The binder, a nanobody, covers a mixed patch on a toxin component of a Brevibacterium toxin-antitoxin system (the sequence may be one domain of it). Greasy residues F57, L62, F81, P119, V120 and W121 sit among acids: D58, E60, E109, E116, E141 and D142. So the patch offers both a hydrophobic footing and plenty of negative charge.

Target sequence: MDIEATLTEWEDGCDLVISAVAPVDRATVWSYVTDPDSASQWFAPWSRDDDVVTFDFDGEQLTGEIMGSEDERFFLLELPFGRVGLSVGEQTPDSTRLTVTHTFATCEEAAHTVPEIGPVWDTHLRALLTELGVKNVDIDEDSQARMYANLTVEDQ

Starting nanobody: QVQLQESGGGLVQAGGSLTLSCAVSGLTFIDYIMGWFRQAPGKEREFVAAIGATRSRTYYTDSVKGRFTISRDNAKNTVFLQMNSLKPEDTAVYYCAARLAFLRSSTGDPDAYYYWGQGTQVTVSS

This is the structural model for those sequences.
Amino acid sequence: MDIEATLTEWEDGCDLVISAVAPVDRATVWSYVTDPDSASQWFAPWSRDDDVVTFDFDGEQLTGEIMGSEDERFFLLELPFGRVGLSVGEQTPDSTRLTVTHTFATCEEAAHTVPEIGPVWDTHLRALLTELGVKNVDIDEDSQARMYANLTVEDQ
Amino acid sequence: QVQLQESGGGLVQAGGSLTLSCAVSGLTFIDYIMGWFRQAPGKEREFVAAIGATRSRTYYTDSVKGRFTISRDNAKNTVFLQMNSLKPEDTAVYYCAARLAFLRSSTGDPDAYYYWGQGTQVTVSS
């Protein structure tokens, strides 16, 4: 099982894109991503009131806005630390490509910040894969750090 | 309940060494940048050092570069500050602090650190 990561420049920003393929159908992956009990295990407790989402990071609450969503496909959040997307795509009927995106205002900001936060996203994605029953998802800390320290910005 | 508990402070002669430790509980340690700050009497709290969530990045204020080393053990939820070649000017209360790695503030900005320990006194005599 491999996690793939890229850093992609757009006209209005720069995206960190992290993806993996899980041998689990899309609806099941989506339920683990969005169910509050499951999300508390792999990421953080959350609650929703209309278009407002609140995450609880050990008592510090960060509030965001849902910018768009489609059940069993994706959601896009505007959070204080950036725009975050999560999507699920059918690879085969029994496997799903799970993609996390984190948008930065500029590629300079992304290059400075991704070595710090990329490993954090990577760890949470591996926790989700573990909850989905995927085996051998662990990575040693030094290898994880090198993975995100060596990303280069690619033009679209 | 989040707890940050510093230890290892004390009295030391100039030129000596101390290791500070900070035991952290009640939070998801990998989400946090960990920092050390210090405050001398009558002065504002100042940034000393910080270490990224996966220990891939370290940050130091200029006056301690080459003398202090920050490290962390993610398996034990512990942060360390090795202080060598200590000077009387290093005398202060040292605070351990935690901030979410996701935040976009400067690493040394104390306002970005949500959790703080109670501090440990370091005194460097001539």

Numbering runs sequentially along each chain, not by an antibody scheme. Nothing here has been tested at the bench; structures and rankings alike are model predictions.

In the starting model, CDR1 sits over D58, E116 and the T123/H124 stretch. CDR2 covers the helices, with R55 salt-bridged to E141 and D142. CDR3 supplies L100 against F57 and L62, F102 against F81, V120 and W121, and R104 paired with E109. This design is the first "current lead"; each mutant below is built on the lead of the moment.

### T28→R + F102→P + R104→T

This mutant changes one CDR1 and two CDR3 residues, and it ranks far lower than the current lead, which stays. The model gives no pose reliable enough to read new contacts from. In the lead, T28's backbone hydrogen-bonds to D58, F102 sits against F81, V120 and W121, and R104 holds E109 by charge. Proline and threonine probably can't replace that aromatic surface and that positive charge, though the three effects can't be separated.

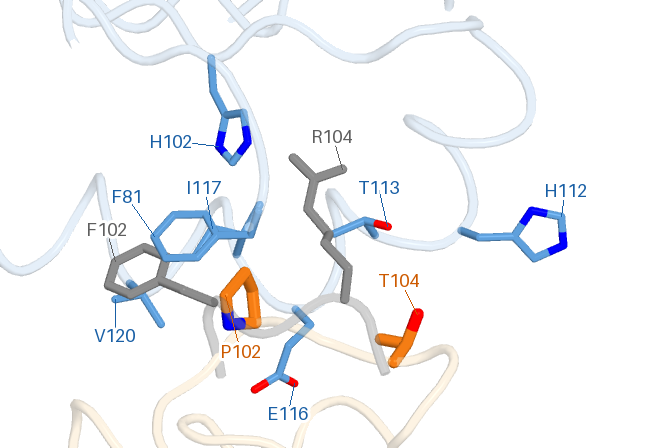
Close-up of F102→P and R104→T, with the old side chains gray, the new ones orange and target residues such as F81, E116, I117 and V120 blue. Here and below, any dashes link polar atoms that lie close in one sampled model; a bond that most other predictions lack is treated as absent in the text.

### G52→Q + R57→S + L100→F

With two mutations in CDR2 and one in CDR3, this mutant scores far below the current lead, which is kept. Again the predicted pose is too uncertain to interpret. What is at stake is clearer: R57's side chain hydrogen-bonds to the backbone of H112 and rests on P115, while L100 fills the space by F57 and L62. Serine is probably too short to do R57's job; whether phenylalanine is too bulky at 100 can't be told from this combination.

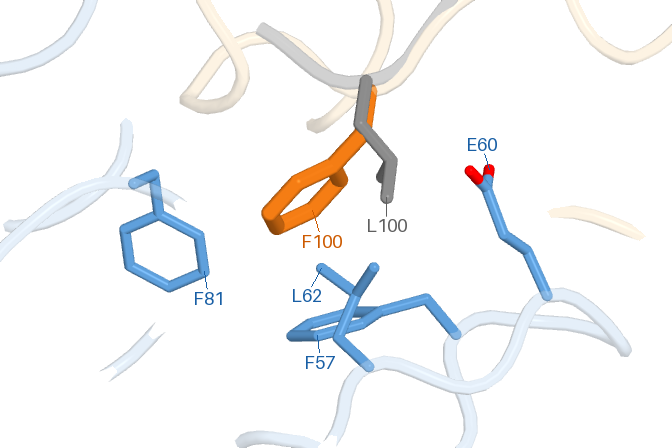
Close-up of L100→F, laid onto the earlier design's pose, with target residues F57, E60, L62 and F81.

### L27→A + I33→L + L100→T

This mutant trims or reshapes three hydrophobic side chains, and underperforms the current lead by a wide margin in silico. The lead is unchanged. L27 lies against D58, I33 against E116, and L100 against F57 and L62. No dependable pose shows what replaces those contacts. A plausible reason is lost hydrophobic surface, since alanine is smaller than leucine and threonine more polar.

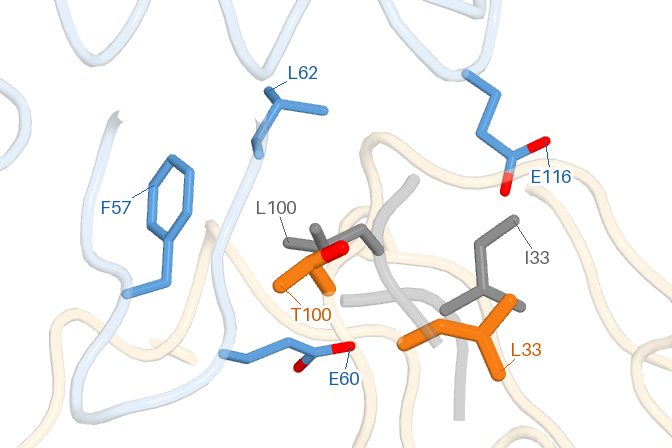
Close-up of L100→T and I33→L, with target residues F57, E60, L62 and E116.

### Y59→V + F102→M

One mutation falls in CDR2, the other in CDR3, and the mutant ranks lower than the current lead, which remains in place. M102 keeps F102's neighbors F81, V120 and W121 and even adds I117. V59 makes no lasting contact, but Y59 had only a marginal one with E116. Elsewhere, R57 lets go of P115. Methionine is hydrophobic but not aromatic, which may matter beside F81 and W121; the contact list alone doesn't settle it.

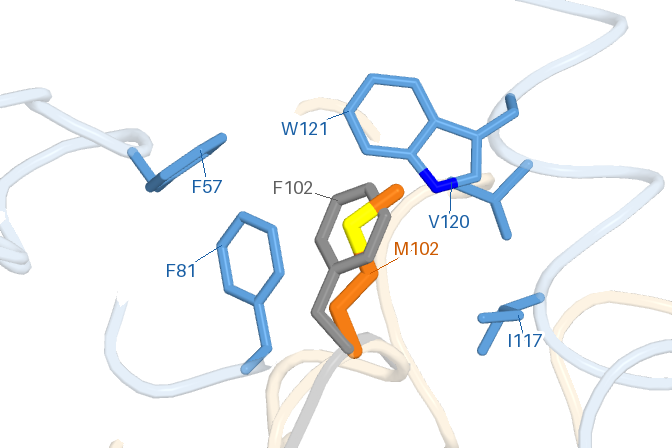
Close-up of F102→M, with target residues F57, F81, I117, V120 and W121.

### I33→W + T54→E + R55→K

This mutant alters CDR1 once and CDR2 twice, and it scores far below the current lead. No change is carried forward. The lead has I33 against E116, T54 on P119, and R55 bridging E141 and D142. The new arrangement can't be read with confidence. A glutamate at 54 would put negative charge near those two acids, a likely penalty, but the tryptophan and lysine may contribute too.

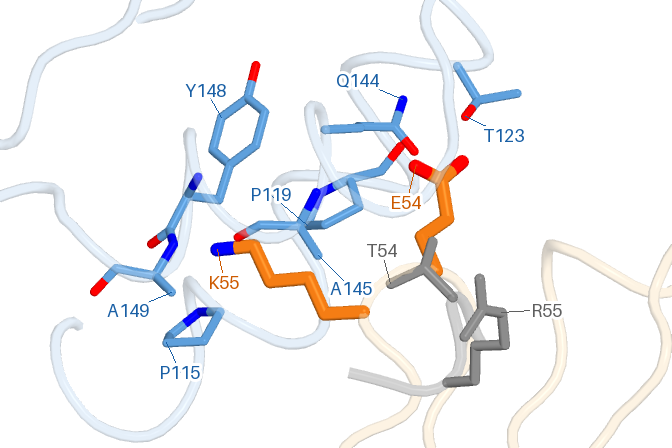
Close-up of T54→E and R55→K, laid onto the earlier design's pose, with target residues including P119, T123, Q144 and A145.

### G52→R + R57→Y

Both mutations are in CDR2, and the mutant ranks far lower than the current lead, which stands. G52 has only slight contact with E116, whereas R57 reaches the backbone of H112 and covers P115. The predicted pose is again unreliable. Tyrosine brings size but no positive charge, so it may be a poor stand-in for R57 on this acidic surface; the arginine at 52 could equally be the problem.

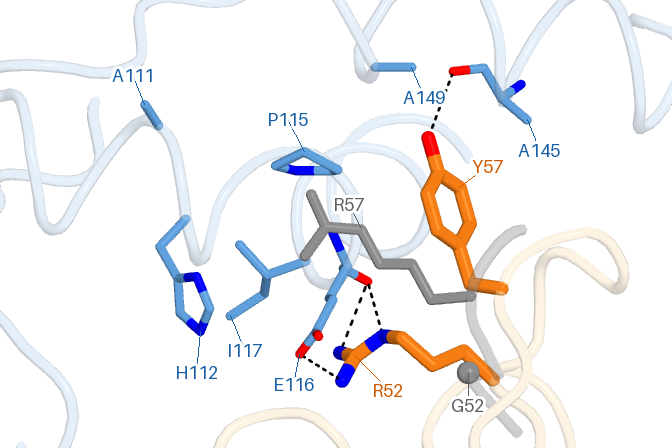
Close-up of R57→Y and G52→R, with target residues including H112, P115, E116 and I117.

### T28→R + T54→K

Two threonines, one in CDR1 and one in CDR2, become positively charged, and the mutant falls far below the current lead in silico. The lead carries on as it was. T28's backbone bonds to D58 and T54 touches P119. With acids nearby, added positive charge looks attractive on paper, so charge doesn't explain this result, and without a trustworthy pose the contacts don't either.

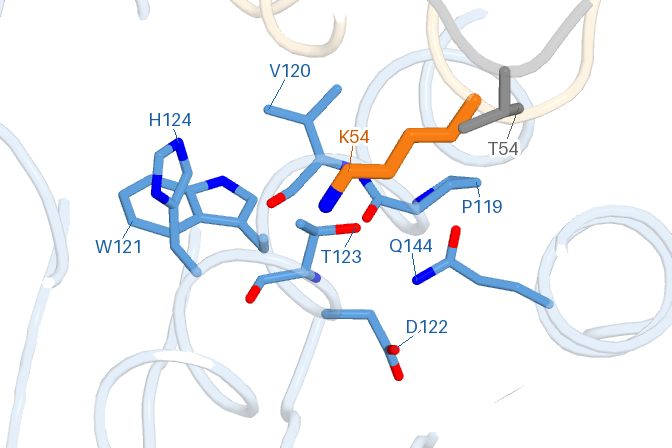
Close-up of T54→K, laid onto the earlier design's pose, with target residues including P119, V120, T123 and Q144.

### L27→Y + F102→S + Y115→F

One CDR1 and two CDR3 residues change here, and the mutant underperforms the current lead heavily, leaving it in place. Y115's side chain hydrogen-bonds to the backbone of D58; phenylalanine has no hydroxyl to do that. Serine at 102 also gives up the large aromatic face that meets F81, V120 and W121. Either loss could hurt, but the pose is too unsure to apportion blame.

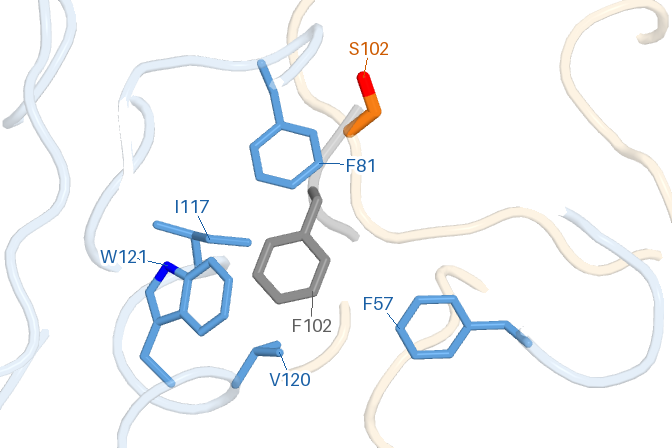
Close-up of F102→S, with target residues F57, F81, I117, V120 and W121.

### T54→H + Y114→R

With one mutation in CDR2 and one in CDR3, this mutant ranks higher than the current lead and replaces it. H54 keeps P119, adds V120 and T123, and hydrogen-bonds to T123. R114 stays against E60 and its side chain reaches the backbone of G59. S56 also gains a hydrogen bond to E116, while L100 loses L62. Histidine's larger, polar ring plausibly suits this mixed spot, though the pair is tested together.

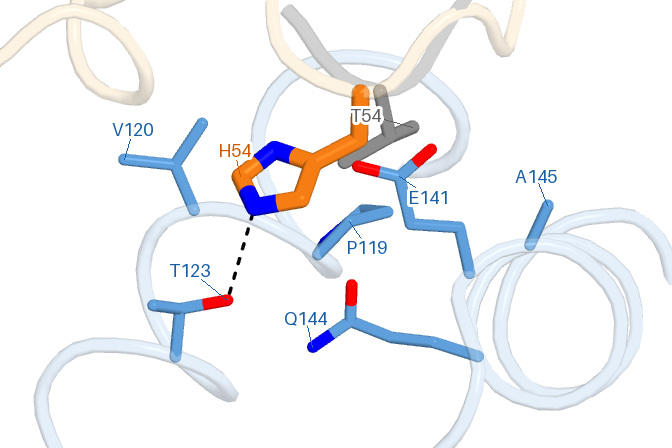
Close-up of T54→H, with target residues P119, V120, T123, E141, Q144 and A145.

### I30→E + H54→S + R55→G

This mutant changes CDR1 once and CDR2 twice, and scores far below the current lead, which still has H54 and R114. The binder now sits elsewhere: S54 and G55 contact E11, and E30 holds onto nothing steadily. Gone are I30 on T123, H54's contacts and R55's salt bridges to E141 and D142. Losing that arginine's charge may help unseat the original pose, but three mutations share the blame.

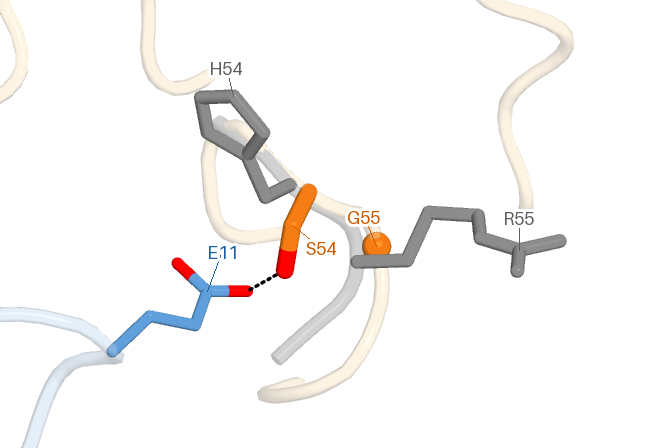
Close-up of H54→S and R55→G, with the old binder laid onto the new pose and target residue E11 drawn.

### Y32→R + Y59→D

One tyrosine in CDR1 and one in CDR2 are replaced, and the mutant outperforms the current lead in silico, so both mutations are carried forward. Y32 bonds to D58 and to the backbone of F57. R32 keeps the F57 bond and forms salt bridges with D58 and E60, a natural fit for positive charge between two acids. D59 makes no lasting contact, so its share is unclear. T28 gains a hydrogen bond to D58, and L100 regains L62.

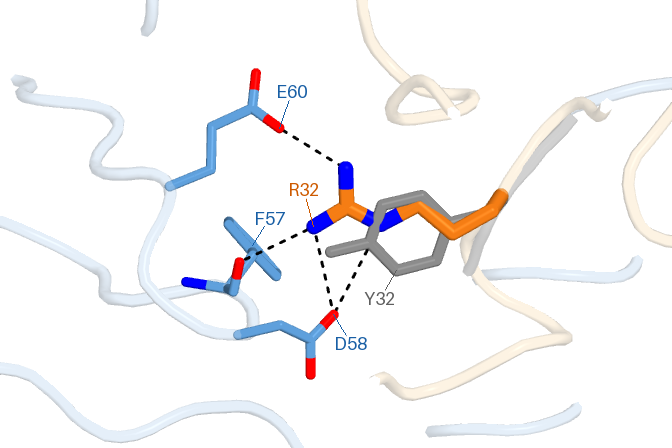
Close-up of Y32→R, with target residues F57, D58 and E60.

### G26→S + Y115→E

This mutant touches the start of CDR1 and the end of CDR3, and it ranks far lower than the current lead, which is retained. S26 gains a hydrogen bond to D58, but E115 loses Y115's bond to the D58 backbone and finds no stable partner. R32 also drops its salt bridge with D58. A glutamate placed near D58 and E60 probably meets repulsion.

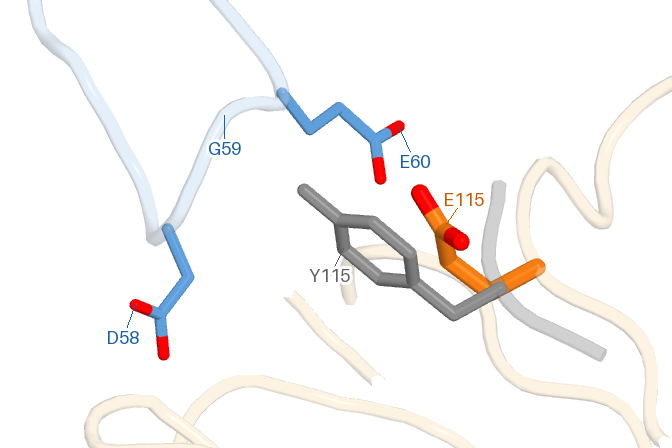
Close-up of Y115→E, with target residues D58, G59 and E60.

### D31→N + A53→W

With one mutation in CDR1 and one in CDR2, this mutant scores far below the current lead, so neither is kept. N31 retains the hydrogen bond to H124 and adds F57. W53 keeps the backbone bond to E116, but its large side chain gains no listed contact. I33 loses E116, and H54 trades P119 and V120 for A145. Neutralizing D31 should ease repulsion with D58, so these contacts don't fully explain so large a drop.

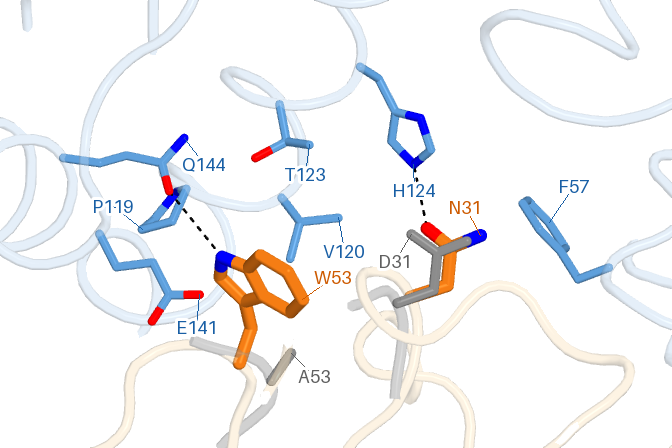
Close-up of A53→W and D31→N, with target residues including F57, P119, H124, E141 and Q144.

### A53→W + R114→Y

This mutant puts tryptophan in CDR2 and restores the original tyrosine in CDR3, and it ranks level with the current lead, which therefore stays. W53 now rests on E141 and hydrogen-bonds to Q144. H54 swaps P119, V120 and its Q144 bond for E141, A145 and a bond to D142. Y114 still touches E60. The likely reading is an even trade: W53 gains roughly what H54 gives up.

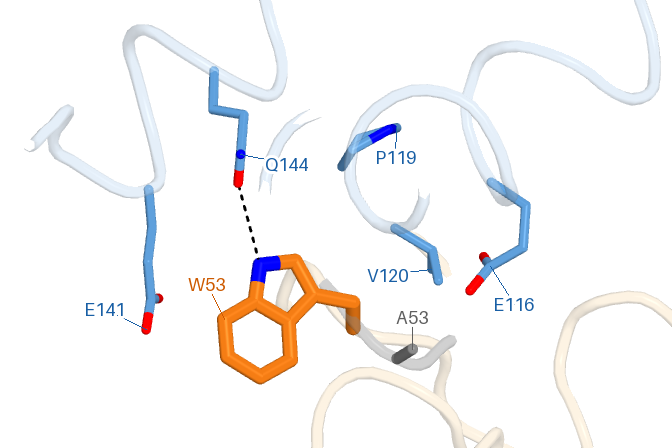
Close-up of A53→W, with target residues E116, P119, V120, E141 and Q144.

### G52→S + S56→G

Both mutations lie in CDR2, and the mutant underperforms the current lead by a large margin; the lead is unchanged. S52 adds next to nothing at E116, much like the glycine before it. G56 has no side chain with which to hydrogen-bond E116, and that lost bond is the clearest suspect. F102 does pick up I117, evidently without making up the difference.

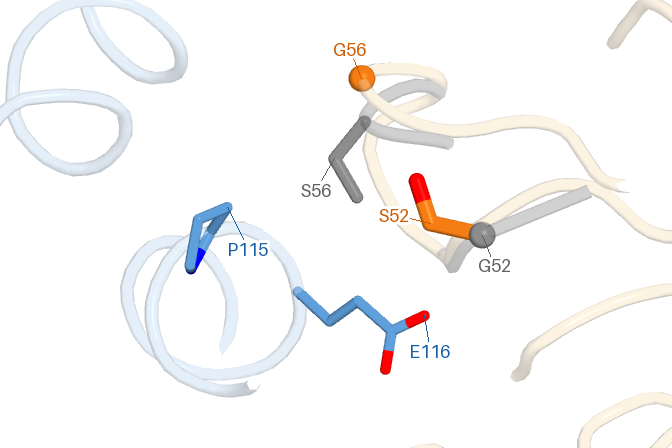
Close-up of S56→G and G52→S, with target residues P115 and E116.

### D31→N + A53→W + R104→K

One mutation falls in each CDR, and the mutant scores far below the current lead, which holds. W53 spreads over P119, E141 and Q144, and N31 keeps H124. K104 still lies on F81 but loses both the bond to its backbone and the salt bridge with E109. Lysine has arginine's charge but not its broader hydrogen-bonding group, a possible handicap. D31→N + A53→W already fares badly without it, however.

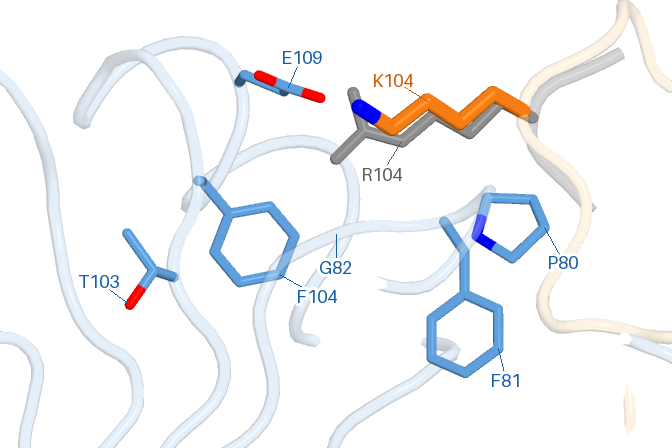
Close-up of R104→K, with target residues P80, F81, G82, T103, F104 and E109.

### I30→L + A53→W + R114→Y

This mutant has one mutation in each CDR, and it ranks higher than the current lead, becoming the new one. W53 covers P119, V120, I139, E141 and Q144 and keeps its backbone bond to E116. H54 turns to D142 and A145, and R57 gains E116. L30 itself has only light contact with V120, T123 and I139. Since A53→W + R114→Y alone merely draws level, I30→L appears to tip the balance, perhaps by suiting the bulky W53 better.

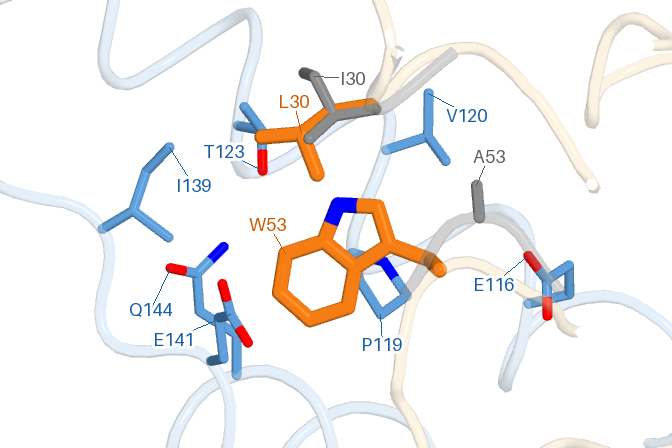
Close-up of A53→W and I30→L, with target residues including E116, P119, V120, I139 and E141.

### The final design

The last mutant is the overall best, and it ranks far above the starting design in silico. It carries I30→L, Y32→R, A53→W, T54→H and Y59→D; position 114 is tyrosine again. Its predicted interface is confident.

Final nanobody: QVQLQESGGGLVQAGGSLTLSCAVSGLTFLDRIMGWFRQAPGKEREFVAAIGWHRSRTDYTDSVKGRFTISRDNAKNTVFLQMNSLKPEDTAVYYCAARLAFLRSSTGDPDAYYYWGQGTQVTVSS

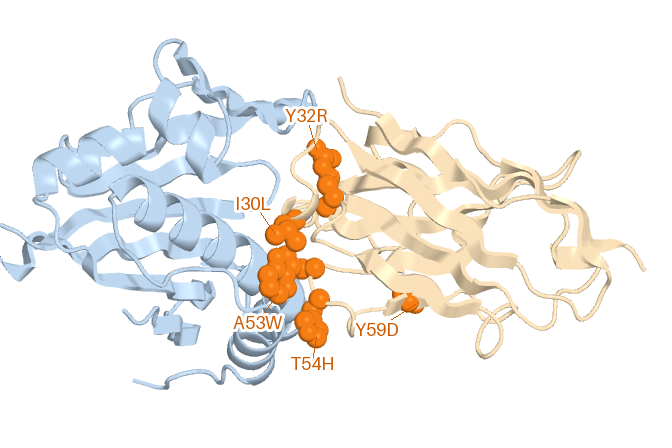
The whole final complex, with the target pale blue, the binder pale orange and the side chains that differ from the start shown as orange spheres.

### What this target wants from a binder

The predictions favor positive charge where the target's acids cluster: R32 for D58 and E60, R55 for D142, R57 for E116 and R104 for E109. Arginine is the safe choice at 55, 57 and 104, since every replacement tried there falls far behind, always alongside other mutations. Positive charge is no cure-all, though: both mutants with T28→R do badly.

They also favor hydrophobic and aromatic side chains over the greasy ground. Keep L100 by F57 and L62, and F102 by F81, V120 and W121; no substitute at either position appears in a winning mutant. Tryptophan at 53 can cover P119, V120 and I139, but its value depends on company: it pays off with L30 and Y114, and does poorly in both mutants with D31→N. Histidine at 54 is the best option seen, with a ring that can also hydrogen-bond.

Small polar contacts deserve care. Y115's hydroxyl and S56 look worth keeping, and G52 is best left alone, though its mutations never come singly. Position 114 accepts tyrosine or arginine.

Avoid adding acids beside the target's own: glutamate at 30, 54 or 115 appears only in mutants that rank far lower. D31 and D59 show that an acid isn't excluded everywhere. Because most mutations are tested in groups, treat these as leanings, and test single mutations before relying on any of them.